The target is a YbhB/YbcL family Raf kinase inhibitor-like protein from a Gemmatimonadota bacterium.

Target sequence: MKGAPPLAIALALSTWACGNDDPTGVVTPCADDVGRVSVTVGAGLQPVIDWEPDCAVAFVLIEEGASDVWSVGTDPPGTTDIGDPDLVNLILPPVTFGVVPDGVDEFQAPEPLQAGHTYEVVLWRSPPGSTADCMSIAFGGCLMAVHEFFR

Starting minibinder: GVTQRDLFYELRDLRTLRKENGVSEDVVLELAGDKANAKGKSLEELYDILVEVKAKLEAYIAERNAQ

In silico complex, binder last:
């Protein structure tokens, strides 16, 4: 049996698919001049969450009232230069509810979405170290979206 | 030290406090004053400002509720 050679080809394709096509995670047009993004939430109980313009974000939170339903975000080691938005804003649309994007942490494991319930999608970028326009203090200096959806 | 996760959950907590008490974002901006400008601040500085603004919001809510 000589099945090993196909694995080498598959590994090469897997390496290519692992991010040589521009998985940098940062969309430059959104860094400082975009105040907010428009969110769409797909159908079903594991919806696709998409937004436009497709700004990279650092934190995706789904809430019901004050309760975390699901959250993912970047949490780099304390030695990371968090003033570099390219190192911390790693989440690009679309994001499927309950599916953790590559390179980020799941802060709150997903609770099942329930019919008849209202939820909120909240998107944050990490504050830029260099712009006054990203004001995190007003609860949304770098707040990119708050979007209610009903199931 | 302060992590990015710490910052985001402090932001979330401030937003929750505001929403549950019917306070507008404009009030929070006014309470923050000059500290609303995030430019050039470290993660720890931003976190400390959020804690301070949250305390001011708590005081505002307490004062409003006493009227």
């Amino acid at each position: 049996m000589k099945g090993a050679p196909p694995l080498a080809i598959a590994l090469a394709l897997s390496t290519w698919a692992c991010g040589n096509d521009d998985p940098t995670g940062v969309v430059t047009p959104c860094a400082d001049d975009v105040g907010r993004v428009s969110v769409t939430v797909g159908a079903g109980l594991q919806p696709v969450i998409d937004w436009e313009p497709d700004c990279a974000v650092a934190f995706v939170l789904i809430e019901e009232g004050a309760s975390d339903v699901w959250s993912v975000g970047t949490d780099p080691p304390g030695t990371t230069d968090i003033g570099d938005p390219d190192l911390v804003n790693l989440i690009l649309p679309p994001v499927t509810f309950g599916v953790v994007p590559d390179g980020v942490d799941e802060f709150q494991a997903p609770e099942p979405l329930q019919a008849g319930h209202t939820y909120e999608v909240v998107l944050w970028r990490s504050p830029p170290g260099s712009t006054a326009d990203c004001m995190s203090i007003a609860f949304g200096g770098c707040l990119m979206a708050v979007h209610e959806f009903f199931r | 030290g302060v992590t990015q996760r710490d910052l985001f959950y402090e932001l979330r907590d401030l937003r929750t406090l505001r929403k549950e008490n019917g306070v507008s974002e404009d009030v929070v901006l006014e309470l923050a004053g000059d500290k609303a400008n995030a430019k050039g601040k470290s993660l720890e500085e931003l976190y400390d400002i959020l804690v301070e603004v949250k305390a001011k919001l708590e005081a505002y809510i307490a004062e409003r509720n006493a009227q």

Every structure and outcome here is a computed prediction, and none has been measured in the lab.

## Mutant 1: K39Q

Is the binder replacement K39Q neutral as far as predicted binding goes?

Result: Yes, neutral. This loop lysine only grazes the target's T131, and glutamine similarly brushes its S130. Neither offers much contact, and the starting design remains the baseline, the best design so far.

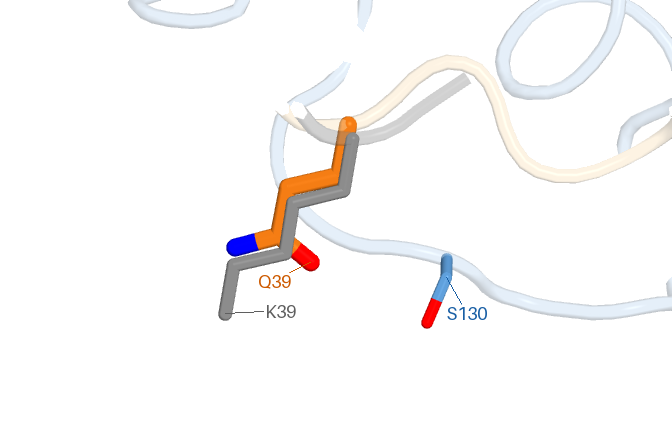
K39Q near target S130, with the old binder overlaid on the new pose (old side chain gray, new one orange, target residues blue). Each close-up shows one of several predicted models, with close polar atoms joined by dashes; the text counts only contacts that most of the models share.

## Mutant 2: R5E

Does R5E enhance predicted binding?

Result: No, it reduces it sharply. In the binder's first helix, R5 rests against target D75 and F107, with a backbone hydrogen bond to D75. The mutant cannot be placed reliably on the target, plausibly because glutamate brings a negative charge beside that aspartate.

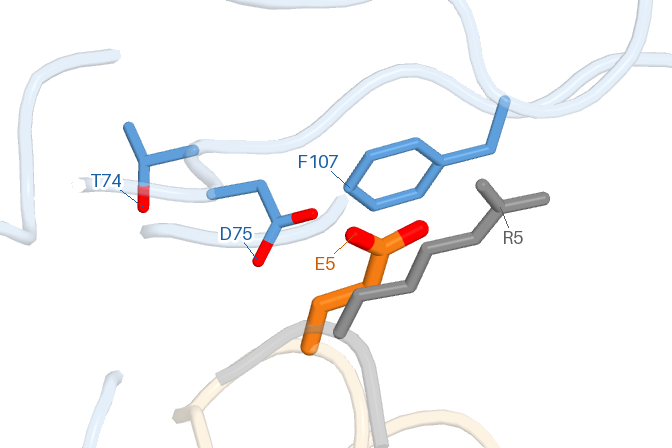
R5E overlaid on the earlier pose, with target T74, D75 and F107.

## Mutant 3: R15L

Is R15L expected to make this a better binder?

Result: No, a far worse one. Also in the first helix, R15 forms salt bridges with target E63 and E120 while lying against W124 and V146. Leucine is hydrophobic but cannot pair with the acids, which may be why no dependable pose emerges.

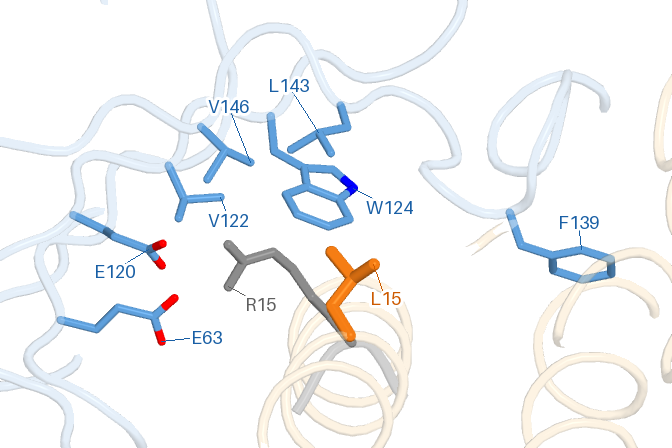
R15L among target E63, E120, W124 and V146.

## Mutant 4: Q4H

What is the effect of Q4H on modelled binding?

Result: Positive. Near the start of the first helix, Q4 hydrogen-bonds to target T74 and touches P76 and V88. Histidine trades the T74 bonds for a backbone hydrogen bond to target D75 and extends the packing to I82. Its ring may suit this nonpolar patch better. Binder R12 also gains contact with target W124, and Q4H joins the baseline.

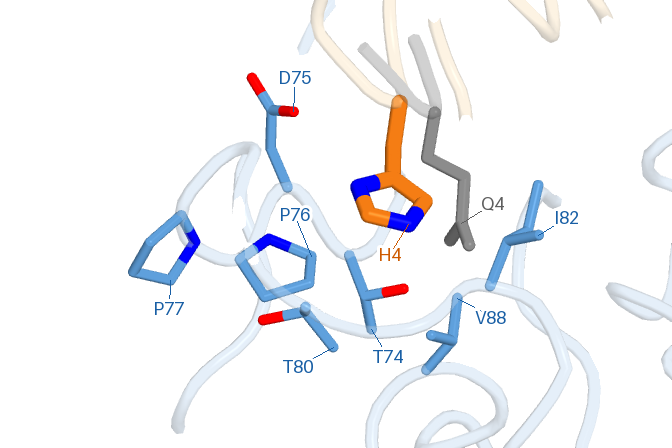
Q4H with target T74, D75, P76, I82 and V88.

## Mutant 5: K39E

Does K39E favor or disfavor predicted binding?

Result: It favors binding. The loop lysine now skims target M135, while glutamate makes no lasting contact, so local contacts don't explain the gain. The benefit may be indirect: binder E25 gains a hydrogen bond to target S136, and binder A36 pairs backbone to backbone with target F139. K39E is carried forward alongside Q4H.

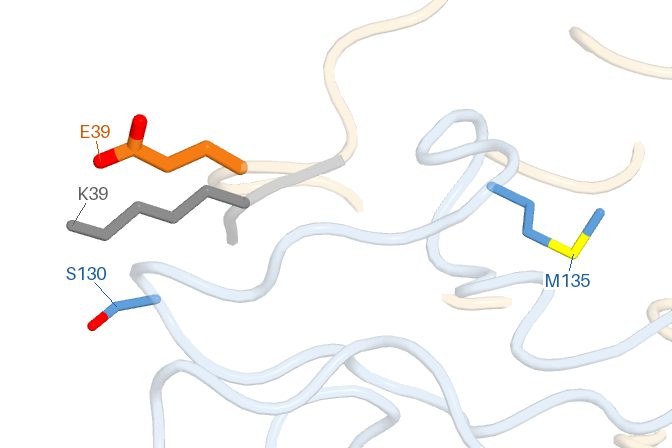
K39E with target S130 and M135.

## Mutant 6: R5K

Is computed binding increased, decreased or unchanged by R5K?

Result: Decreased. Lysine keeps the positive charge, the backbone hydrogen bond to target D75 and the contact with F107, so the site itself offers no clear explanation. Farther away, binder E25 loses target S136, and binder L14 leaves target F139 as binder L29 meets it. Charge alone seems insufficient at position 5.

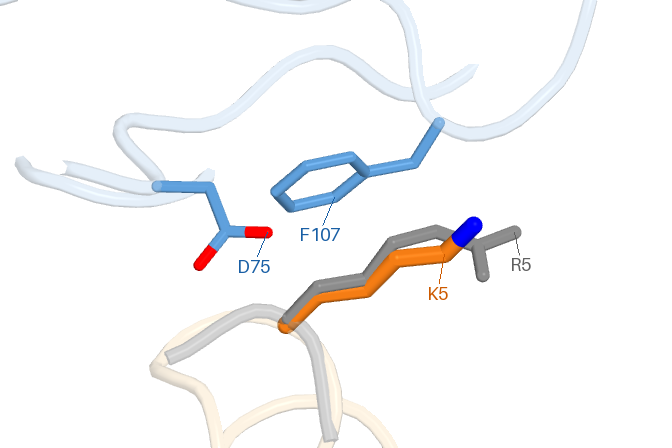
R5K beside target D75 and F107.

## Mutant 7: R15I

Is R15I predicted to be a neutral change?

Result: No, it is severely detrimental. Arginine's salt bridge to target E120 and its packing against W124 and V146 disappear, and the binder shifts. Short, branched isoleucine finds no stable partner, apparently lacking both the reach and the charge for this site.

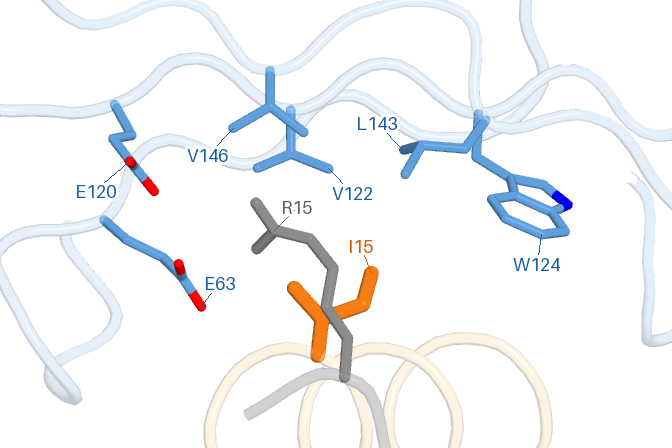
R15I with target E63, E120, W124 and V146.

## Mutant 8: L14K

Does L14K enhance binding in the model?

Result: No, it greatly reduces it. L14, on the first helix, lies against target F139. Lysine still touches that ring and adds a hydrogen bond to the target's A138 backbone, but the binder moves and its A32 loses F139. A charge beside this hydrophobic ring probably costs more than the new bond repays.

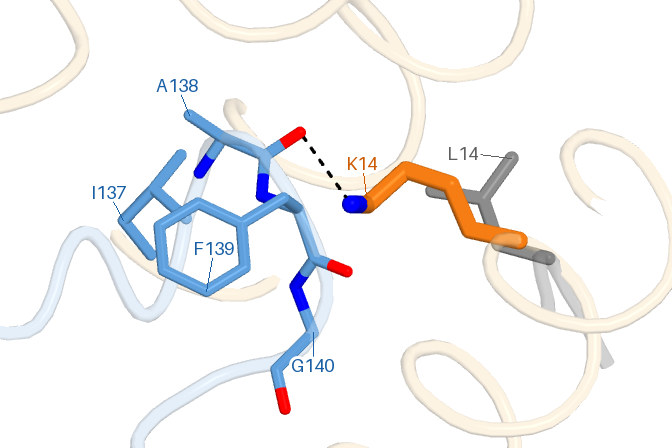
L14K beside target I137, A138, F139 and G140.

## Mutant 9: F8E

Does F8E make this a better binder, as modelled?

Result: No, a much worse one. F8 projects from the first helix onto target A58, F59 and W124. With glutamate, the prediction settles on no trustworthy arrangement, likely because burying a carboxylate in this aromatic patch strips away its water with little compensation.

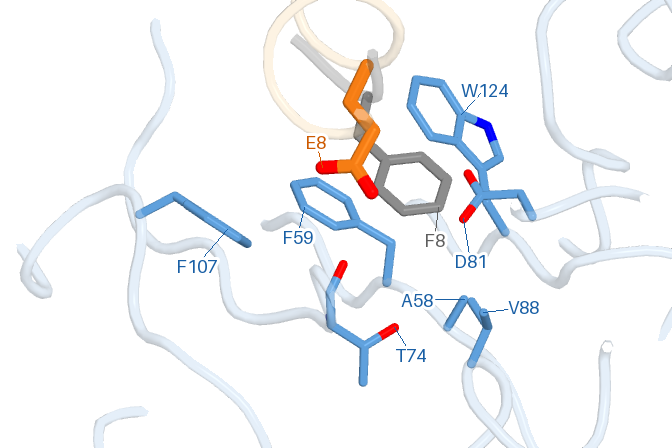
F8E among target A58, F59, F107 and W124.

## Mutant 10: Y9E

What is the predicted effect of Y9E on binding?

Result: Neutral. This first-helix tyrosine hydrogen-bonds to target D68 and S71 and leans on F59 and F107. Glutamate keeps just the F107 contact. Binder F8 picks up target F107 and binder R12 picks up target F59, perhaps offsetting the losses. A well-connected residue can still be replaceable, though the baseline keeps Y9.

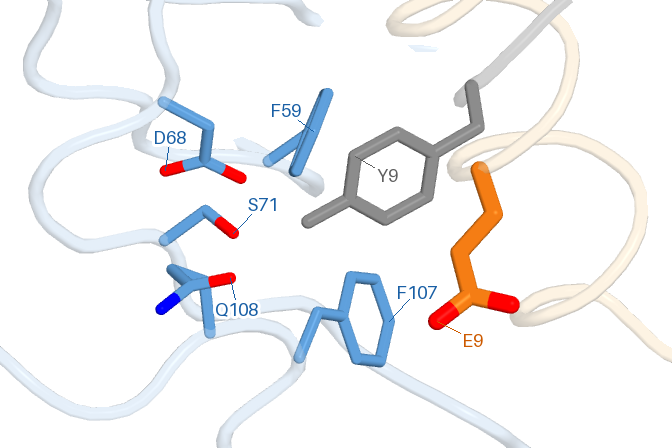
Y9E with target F59, D68, S71 and F107.

## Mutant 11: F8M

Is F8M expected to favor or disfavor binding?

Result: It does neither. Methionine retains target F59 and swaps A58 and W124 for S126. The binder repositions, and its H4 gains hydrogen bonds to target T74 and S126. Taken with F8E, this suggests that position 8 needs hydrophobic bulk more than a ring. F8 stays in the baseline.

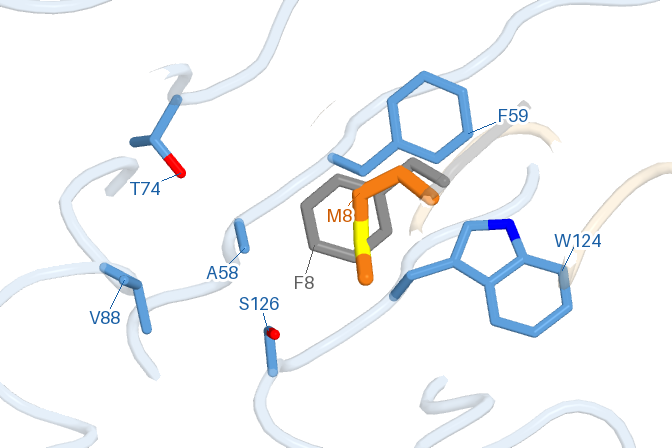
F8M with target A58, F59, W124 and S126.

## Mutant 12: R15M

Does R15M leave predicted binding increased, decreased or unchanged?

Result: Decreased, by a wide margin. Flexible methionine reaches target W124 and L143 but cannot reproduce arginine's salt bridge to target E120. Since packing survives here, the missing charge looks like the common problem with leucine, isoleucine and methionine.

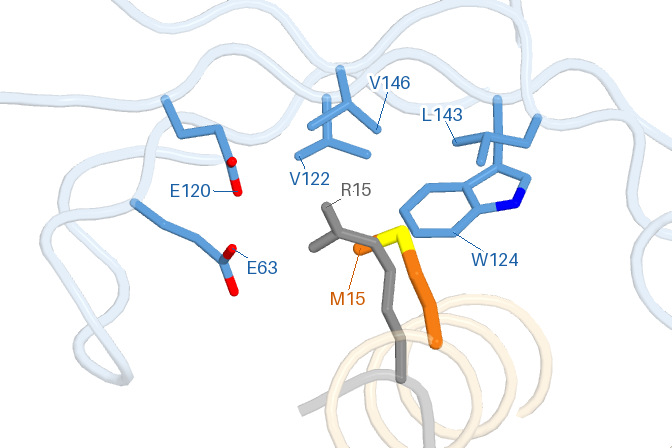
R15M among target E120, W124, L143 and V146.

## Mutant 13: E25Y

Is E25Y neutral for computed binding?

Result: No, it is detrimental. E25, in the binder's second helix, hydrogen-bonds to target S136. Tyrosine instead settles against target A138 and F139. The pose changes, and binder L11, L14 and A32 all lose F139, so the new ring may be displacing more useful packing.

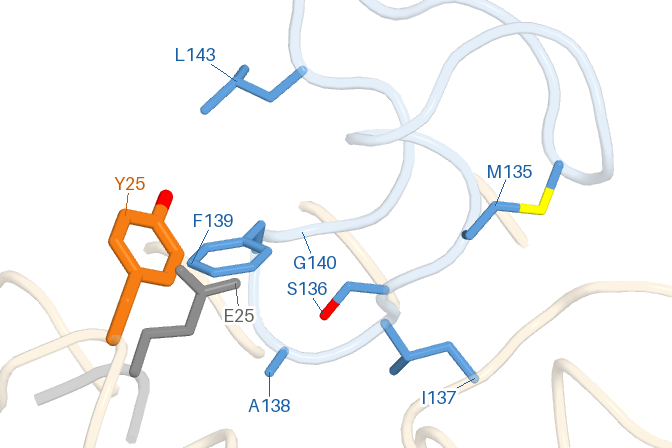
E25Y near target S136, A138 and F139.

## Mutant 14: E20W

Is E20W predicted to enhance binding?

Result: No, it reduces it. Late in the first helix, E20 hardly reaches target A66. Tryptophan makes contact with target G65, but the binder shifts, separating its E25 from target S136 and its A32 from target F139. The local gain seems too small to cover those losses.

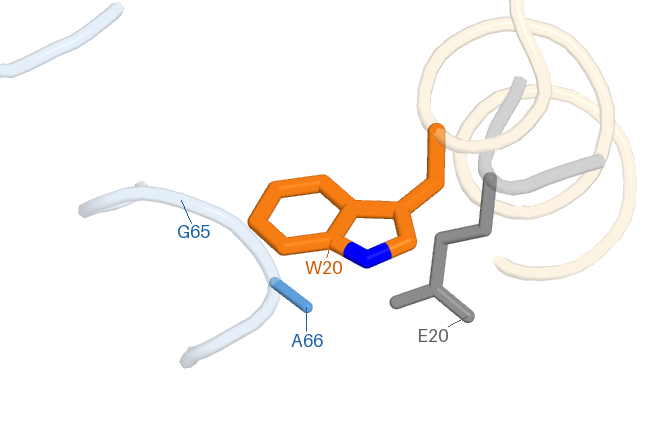
E20W beside target G65 and A66.

## Mutant 15: T16F

Does T16F make for a better predicted binder?

Result: Yes, it does. The small first-helix threonine only brushes target E63 and A66, whereas phenylalanine spreads across L61, E63, A66, S67 and D68, probably filling underused space. As the pose adjusts, binder H4 gains hydrogen bonds to target T74, while binder Y9 loses its bond to target D68. T16F enters the baseline.

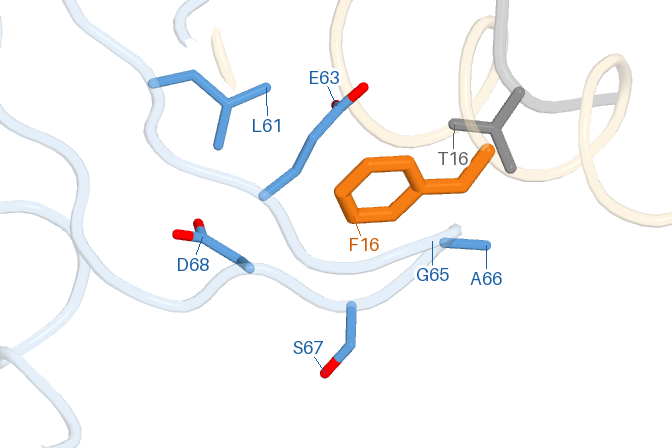
T16F with target L61, E63, A66, S67 and D68.

## Mutant 16: R15H

What does R15H do to modelled binding?

Result: Negative, and strongly so. Histidine stays against target W124 and hydrogen-bonds to E63, but arginine's salt bridges to target E63 and E120 are gone. Being shorter and mostly uncharged at neutral pH, it appears to be a poor substitute despite its polarity.

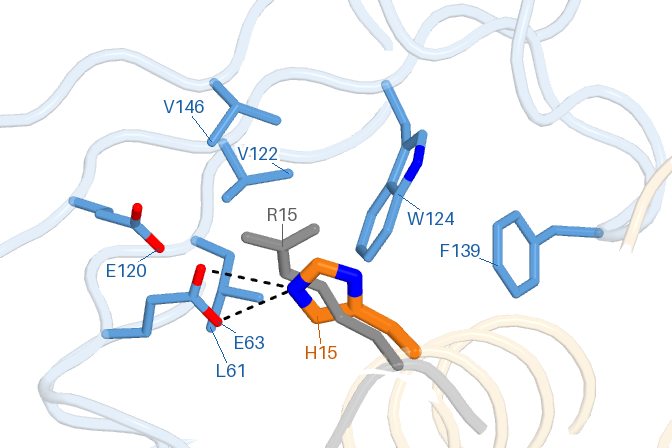
R15H among target E63, E120 and W124.

## The final design

The best design combines Q4H, K39E and T16F. Its predicted binding is far better than the starting design's, and its interface is modelled with confidence.

Final sequence: GVTHRDLFYELRDLRFLRKENGVSEDVVLELAGDKANAEGKSLEELYDILVEVKAKLEAYIAERNAQ

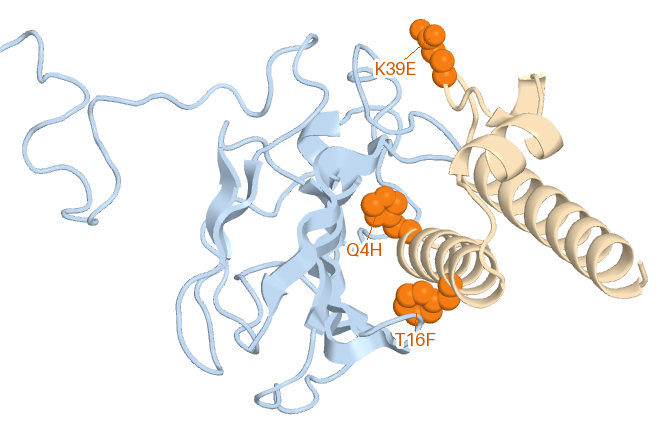
The final complex, with the target pale blue, the binder pale orange and the Q4H, K39E and T16F side chains as orange spheres.

## What this target wants

The predictions favor a first helix that presents arginines to the target's acids. Binder R15 pairs with target E63 and E120 while resting on W124, and leucine, isoleucine, methionine and histidine all fall far short. In the final model, binder R5 pairs with target D75 and D105. Even lysine does worse at that position, and glutamate much worse.

They also favor hydrophobic packing along that helix: phenylalanine or methionine at binder position 8 against target F59, phenylalanine at 16 against target L61 and its neighbors, and leucine at 14 against target F139, a ring that the binder's other helices help enclose. Histidine suits position 4, combining packing with hydrogen bonds. Glutamate is preferred at loop position 39, apparently indirectly, and tolerated at 9.

The models argue against an acid at binder position 8, lysine at 14, and bulky aromatics at 20 or 25, where new contacts come with lost packing around target F139.